Nanobody design against a Kickxellaceae cytidine deaminase

The target was cytidine deaminase from Kickxellaceae.

Target sequence: MFQFTFEEPSDQQSVELVRCSLEARENSHSPYSKLRVGASIRAVGGRIFNGCNIESCSYSPTICAERVAVASAVAAGYTQFEAIAISSDLKDAITPCGVCRQFMREFSKDLPILLVRSDGMVCRTDLTELLPGSFGPDSLDQPHRAV

Starting nanobody, numbered sequentially along the chain: EVQLVESGGGVVQPGGSLRLSCAASGFTFSKYMMYWYRQAAGIERELIASIFYDGFAIYVDSVKGRFTISRDNSENTMYLQMNSLRAEDTGLYYCARMKSKRLRSPGGSIDDFYYWGQGTLVTVSS

The predicted pose of the binder on its target:
Amino acid sequence: MFQFTFEEPSDQQSVELVRCSLEARENSHSPYSKLRVGASIRAVGGRIFNGCNIESCSYSPTICAERVAVASAVAAGYTQFEAIAISSDLKDAITPCGVCRQFMREFSKDLPILLVRSDGMVCRTDLTELLPGSFGPDSLDQPHRAV
Amino acid sequence: EVQLVESGGGVVQPGGSLRLSCAASGFTFSKYMMYWYRQAAGIERELIASIFYDGFAIYVDSVKGRFTISRDNSENTMYLQMNSLRAEDTGLYYCARMKSKRLRSPGGSIDDFYYWGQGTLVTVSS
């Protein structure tokens, strides 16, 4: 189990990302779980892209807030990221699911992640900690064996 | 020594308004997030609002749109403006500050993680 260290975010960039993730959470389509999740990702250059969870009654088409945020950024031409904040309306912070961790890994090995509590405190972690030893694009750079 | 003193509680009718104040001393107020909690009879304290050092505010759903948290860093004071009060808003209202800016794995009572004021009583009755 991860032990979380929580802190009050004090720097302007972190506060803005936390704020955006909490605002994005309000747009959640989660009539089945009643759990609202928001995500905000800051691209290199400062632009922020938001996402919220979108639930399907058939379950498997559901898309998590993190993937909506990343997809929005990529669709706008941004593939390099500085940090992502993830919020929910649960009392304690949540971590991204394994699918979302692998999805983010496509764009960054070590993406900084802010896990946002409902009171505004954060746990700072990164993708290296949450997805250790992960397969990624750099894994495909290894020499191809001829025989 | 950290001190937090709430004031402004009282008795109001449903639909009425109250403004609570929290006077802070013994620390650099402008560098800390601040919190309002409330406690109804027979219930544990519940968070109702948080405010960042720059004034960004977070509310629980039950008070959103009716309550406004604010702060005046020059006066070391936090406020809670409560409008459209309902009977379920009755309780003892506390301001709070985290004892530490960093907290590893909270395993105890919420009382152990915050400095608390004495509370100010709000009663909403007709």
């Amino acid at each position: 189990m991860f032990q979380f260290t929580f802190e009050e975010p004090s720097d302007q960039q972190s506060v803005e990302l936390v704020r955006c993730s909490l605002e994005a959470r309000e747009n959640s389509h989660s009539p089945y779980s009643k759990l609202r999740v928001g995500a905000s990702i800051r691209a290199v250059g400062g632009r922020i892209f938001n996402g919220c969870n979108i639930e399907s009654c058939s379950y498997s088409p559901t898309i998590c807030a993190e993937r909506v945020a990343v997809a929005s950024a990529v669709a706008a031409g941004y593939t390099q990221f500085e940090a992502i904040a993830i919020s929910s309306d649960l009392k304690d912070a949540i971590t991204p699911c394994g699918v979302c961790r692998q999805f983010m890994r496509e764009f960054s090995k070590d993406l900084p992640i802010l896990l946002v509590r409902s009171d505004g405190m954060v746990c700072r972690t990164d993708l290296t900690e949450l997805l250790p030893g992960s397969f990624g694009p750099d894994s495909l750079d290894q020499p191809h064996r001829a025989v | 020594e950290v001190q937090l003193v709430e004031s402004g509680g009282g008795v109001v009718q449903p639909g009425g308004s109250l403004r609570l104040s929290c006077a802070a001393s013994g620390f650099t107020f402008s560098k800390y997030m601040m919190y309002w909690y409330r406690q109804a009879a027979g219930i544990e304290r519940e968070l109702i609002a948080s405010i960042f050092y720059d004034g960004f505010a977070i509310y629980v759903d039950s008070v959103k749109g009716r309550f406004t948290i604010s702060r005046d860093n020059s006066e070391n004071t936090m406020y809670l403006q409560m409008n459209s009060l309902r009977a379920e808003d009755t309780g003892l209202y506390y301001c709070a500050r985290m004892k530490s800016k960093r907290l590893r794995s909270p395993g105890g009572s919420i009382d152990d993680f915050y400095y608390w004021g004495q509370g100010t009583l709000v009663t909403v009755s007709s």

All structures and binding changes described here were predicted by a computational model, and none was measured.

The first design carried S105K in CDR3 and was predicted to leave binding about the same. Ser105 had made a backbone-to-backbone hydrogen bond with the target's Phe4, a bond that needs no particular side chain. Lysine kept it and also lay against target Phe6, with no clear benefit. The starting nanobody remained the working design.

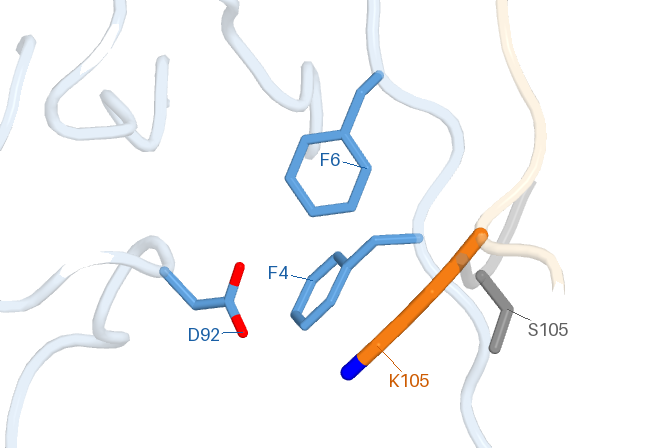
S105K beside target Phe4, Phe6 and Asp92, with the old side chain in gray, the new one in orange and target residues in blue. Each close-up shows one of several predicted models, with close polar atoms joined by dashes; the text counts only contacts that most of the models share.

The swap Y32R, in CDR1, was predicted to strengthen binding. Tyr32 had only grazed the target's Glu8, whereas arginine formed a salt bridge with it. Elsewhere, the nanobody's Tyr35 lost its hydrogen bond to that glutamate, and its Tyr53 gained contact with target Val15. Pairing the acidic side chain with a long, positively charged one probably outweighed the lost bond. Y32R entered the working design.

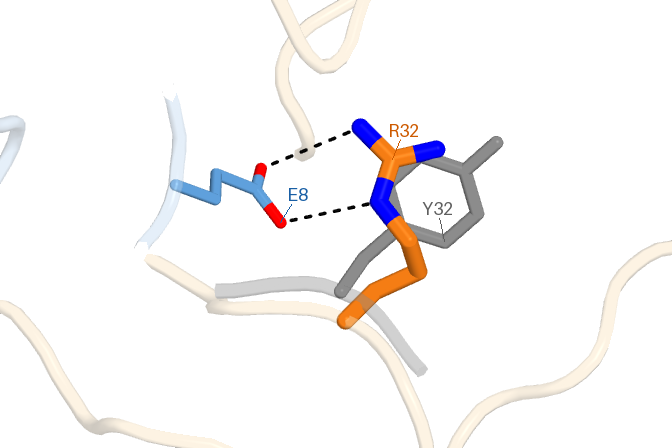
Y32R beside target Glu8.

F52S, in CDR2, was predicted to be severely damaging. Phe52 had rested against Pro9, Val15 and Gly120 of the target, where a loop, a helix and a strand come together. With serine, the nanobody could not be placed reliably, so there were no new contacts to compare. A small polar side chain presumably left this largely nonpolar patch uncovered. The swap was dropped.

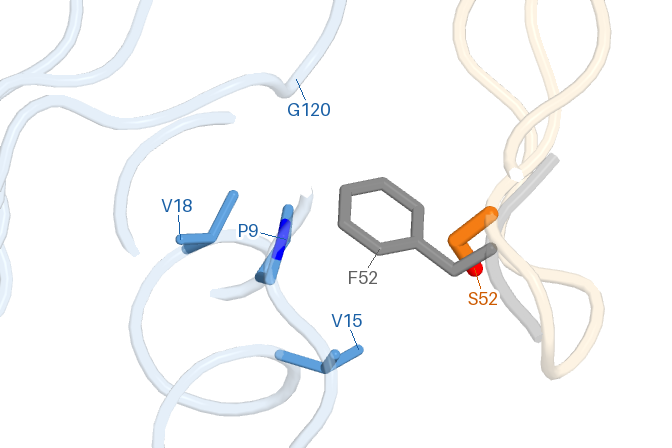
F52S with target Pro9, Val15, Val18 and Gly120.

The next design combined M33D in CDR1 with I58L in CDR2 and was predicted to destabilize the complex greatly. Met33 had packed against target Glu8 and Gly120 while its backbone hydrogen-bonded to Glu8, and Ile58 had touched target Leu22. No dependable binding arrangement emerged for the variant. Aspartate would bring a negative charge near the target's Glu8 and Asp119, a plausible cause, but the altered branching at position 58 could also have mattered. Neither swap was kept.

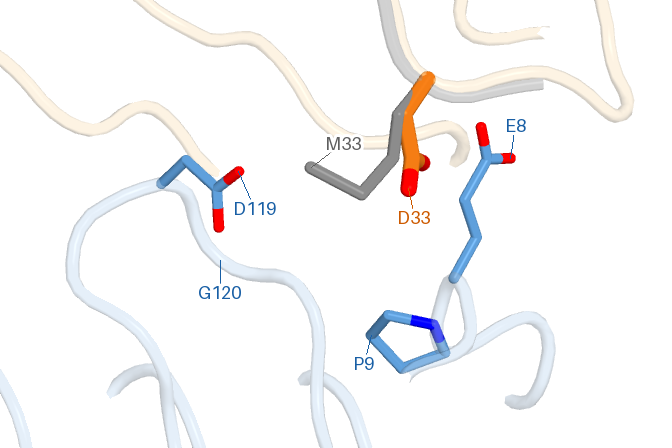
M33D, laid onto the earlier design's pose, with target Glu8, Pro9, Asp119 and Gly120.

Together, Y53F in CDR2 and L103I in CDR3 were predicted to stabilize the complex. Tyr53 had lain against target Ser10, Asp11 and Val15 and hydrogen-bonded to the backbone of Gln12. Phenylalanine gave up that bond but packed against all of these residues, and the nanobody's neighboring Asp54 gained packing and a hydrogen bond with Gln12. Ile103 kept the backbone pairing that leucine had made with target Phe6. The visible changes centered on CDR2, but neither swap was tried alone, so the credit could not be divided. Both joined the working design.

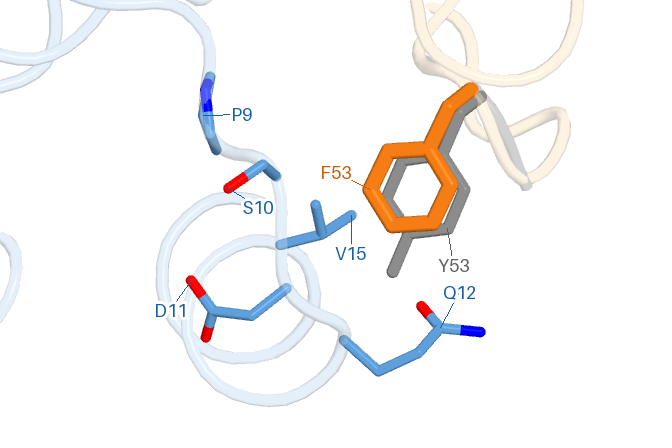
Y53F with target Pro9, Ser10, Asp11, Gln12 and Val15.

K101R, in CDR3, was predicted to be tolerated, with no real gain. Lysine and arginine made the same main-chain hydrogen bond with target Glu8, although the nanobody's Tyr35 lost its packing against target Asp119. Preserving both the charge and the backbone bond probably explained the even result. The working design kept Lys101.

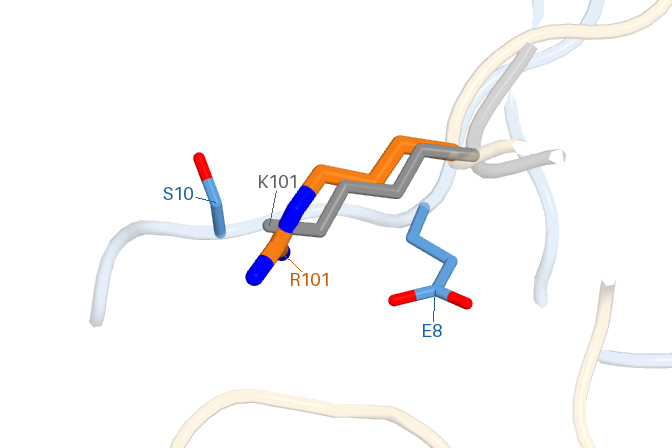
K101R near target Glu8 and Ser10.

Predicted binding was also essentially unchanged by R104L in CDR3. Arg104 had only brushed the target's Gln3, Phe4 and Thr5, and leucine did the same. With so little contact, it seemed to matter little whether this side chain was charged or hydrophobic. The swap was not carried forward.

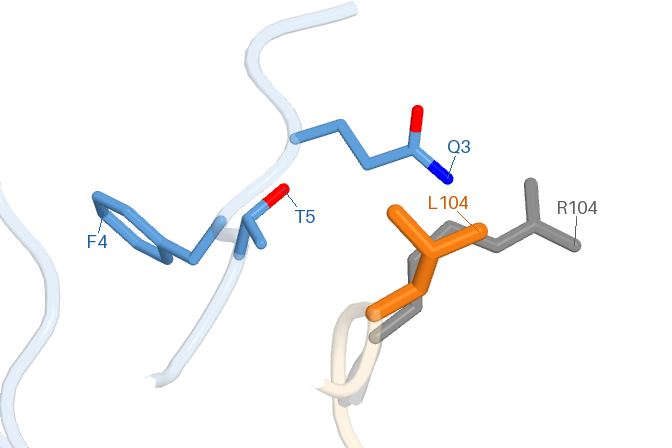
R104L alongside target Gln3, Phe4 and Thr5.

A design with R32G in CDR1 and F52A in CDR2 was predicted to weaken binding sharply. It removed the side chain that formed the salt bridge to target Glu8 as well as the ring that covered target Pro9, Val15 and Gly120, and the model found no convincing way to dock it. The earlier F52S result suggested that shrinking position 52 could have been enough, though the share owed to R32G was unknown. Both swaps were discarded.

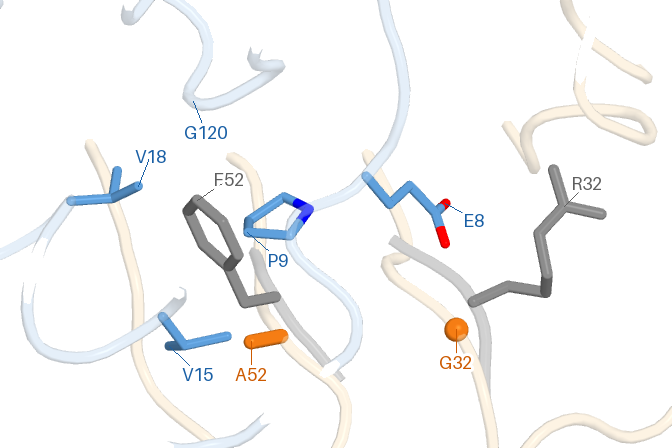
F52A and R32G with target Glu8, Pro9, Val15, Val18 and Gly120.

R102V, in CDR3, was predicted to be neutral. Arg102 had packed against target Glu7 and formed a salt bridge with it, while valine made only glancing contact with target Thr5, Phe6 and Glu7. The contacts did not explain why the loss cost so little, although salt bridges exposed to water often contribute little net stability. Arg102 stayed in the working design.

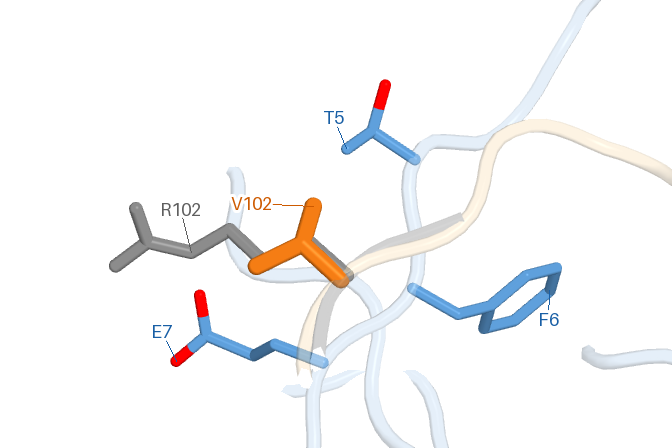
R102V beside target Thr5, Phe6 and Glu7.

Pairing F53D in CDR2 with S105K in CDR3 was predicted to weaken binding. Phe53 had covered target Ser10, Asp11, Gln12 and Val15, but aspartate held no lasting contact. The nanobody's Asp54 traded its contacts with target Gln12 for a salt bridge to target Arg19, and its Phe56 came away from Val15. Lys105 again kept the backbone bond to target Phe4 and leaned on Phe6. Since S105K alone had been neutral in the starting nanobody, the loss of the ring at position 53 was the likelier cause. The working design took neither swap.

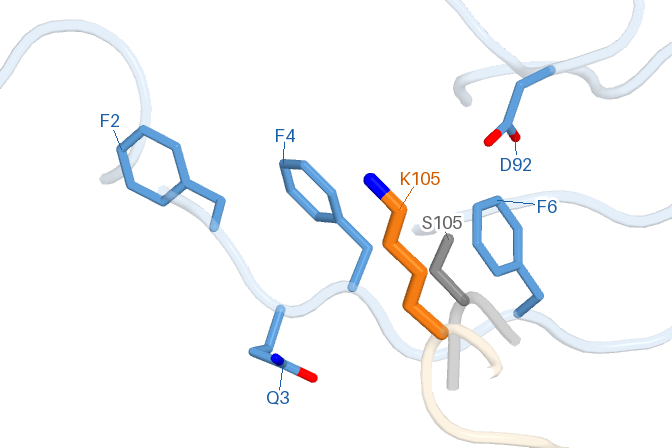
S105K with target Phe2, Gln3, Phe4, Phe6 and Asp92.

With R102K in CDR3, the complex was predicted to be about as stable as before. Lysine reproduced arginine's packing and salt bridge with target Glu7. Taken with the valine result, this suggested a permissive position where a positive charge fitted but was not required. The swap was not adopted.

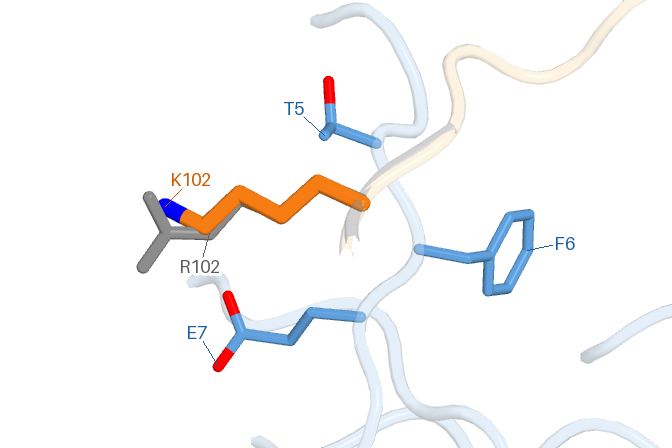
R102K beside target Thr5, Phe6 and Glu7.

F52L, in CDR2, was predicted to be advantageous. Leucine kept phenylalanine's contacts with target Pro9 and Val15 but not the one with Gly120. Around it, the nanobody's Met33 reached target Met121, its Tyr35 hydrogen-bonded to target Asp119, and its Phe53 settled against Pro9. In exchange, nanobody Leu47 lost its packing on Asp119, Asp54 its hydrogen bond to target Gln12, and Phe56 its contact with Val15. Leucine may have been large and hydrophobic enough to cover the patch, unlike serine or alanine, while letting its neighbors fit more closely than the ring had. F52L became part of the working design.

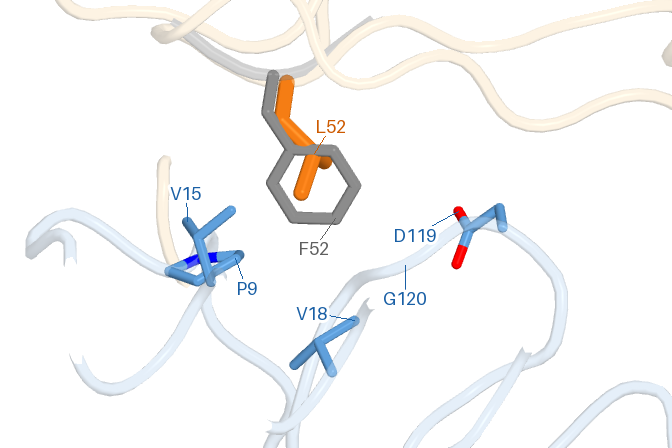
F52L with target Pro9, Val15, Val18, Asp119 and Gly120.

The combination of M33K in CDR1 and I58N in CDR2 was predicted to be highly damaging. Met33 had been nestled against target Glu8, Gly120 and Met121, and Ile58 against target Leu22. The variant gave no trustworthy model of the complex. Replacing these hydrophobic side chains with charged or polar ones probably made them costly to bury, even with an acidic target residue near the lysine. The effects of the two swaps could not be separated, and both were rejected.

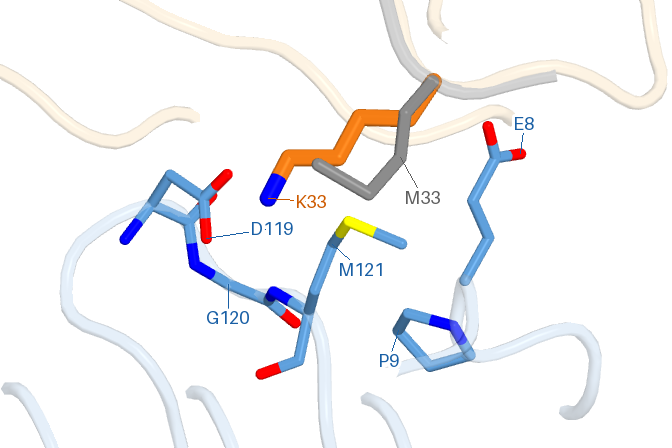
M33K, laid onto the earlier design's pose, with target Glu8, Pro9, Asp119, Gly120 and Met121.

D54N in CDR2, made with S100K in CDR3, was predicted to have little effect on binding. Asp54 had been only loosely in touch with target Gln12 and Val15, whereas asparagine hydrogen-bonded to the former and packed against the latter. Lys100, like the serine before it, hardly reached target Glu8. The nanobody's Ser105 also gained packing against target Phe4. It was unclear why the added contacts brought no gain, and the working design stayed as it was.

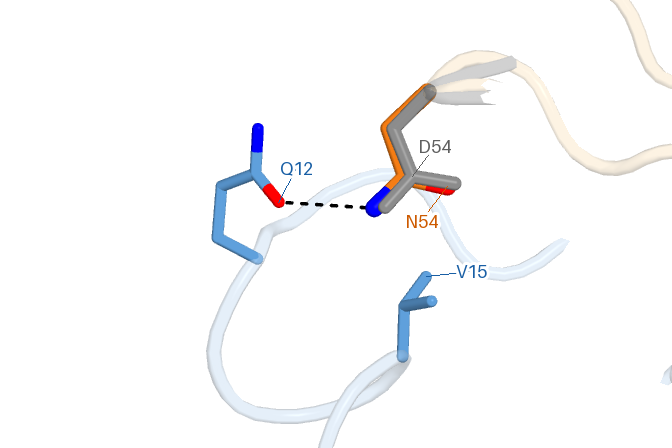
D54N beside target Gln12 and Val15.

P106V, in CDR3, was predicted to be tolerated without improving binding. Pro106 had just skimmed target Gln3, and valine made no consistent contact, while the nanobody's framework residue Leu47 regained its packing against target Asp119. Position 106 appeared to lie at the rim of the interface, where the rigidity of proline was dispensable. The swap was left out.

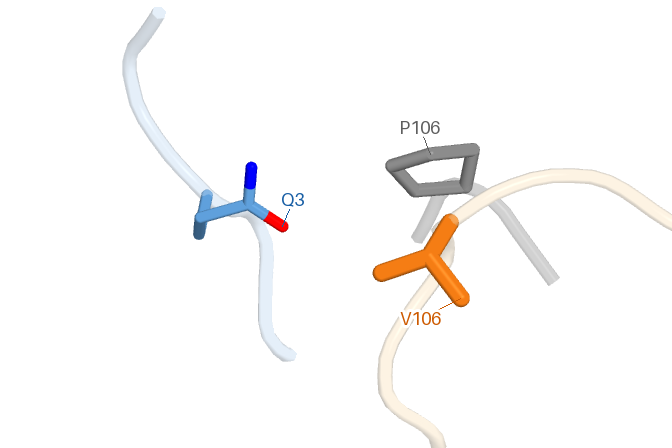
P106V near target Gln3.

The best design overall carried Y32R, F52L, Y53F and L103I. It was predicted to bind far more strongly than the starting nanobody, and its interface was modelled with confidence.

Final sequence: EVQLVESGGGVVQPGGSLRLSCAASGFTFSKRMMYWYRQAAGIERELIASILFDGFAIYVDSVKGRFTISRDNSENTMYLQMNSLRAEDTGLYYCARMKSKRIRSPGGSIDDFYYWGQGTLVTVSS

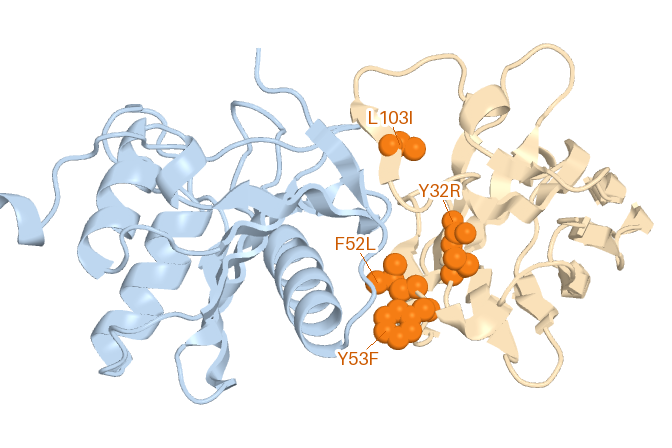
The whole final complex, with the target in pale blue, the nanobody in pale orange and the side chains that differ from the start as orange spheres.

The predictions favored a binder that covered the target's Pro9 and Val15 with sizeable hydrophobic side chains. Leucine did better than phenylalanine at nanobody position 52, and an aromatic ring suited position 53. They also favored arginine at position 32, paired with target Glu8. Met33, against target Glu8, Gly120 and Met121, and Ile58, against target Leu22, seemed best left alone, although they were only ever changed together. The nanobody's Tyr35 and Ser50 hydrogen-bonded to target Asp119, and its Asp61 and Lys64 formed salt bridges with target Arg36 and Glu26 respectively, but these positions were never varied.

In CDR3, positions 101, 103 and 105 paired through their backbones with the target's Glu8, Phe6 and Phe4, and the single swaps tried in this loop made little predicted difference. What the predictions disfavored was a small side chain at position 52 and, on the less certain evidence of paired swaps, aspartate at position 53, a charge of either sign at position 33, or replacing the isoleucine at position 58.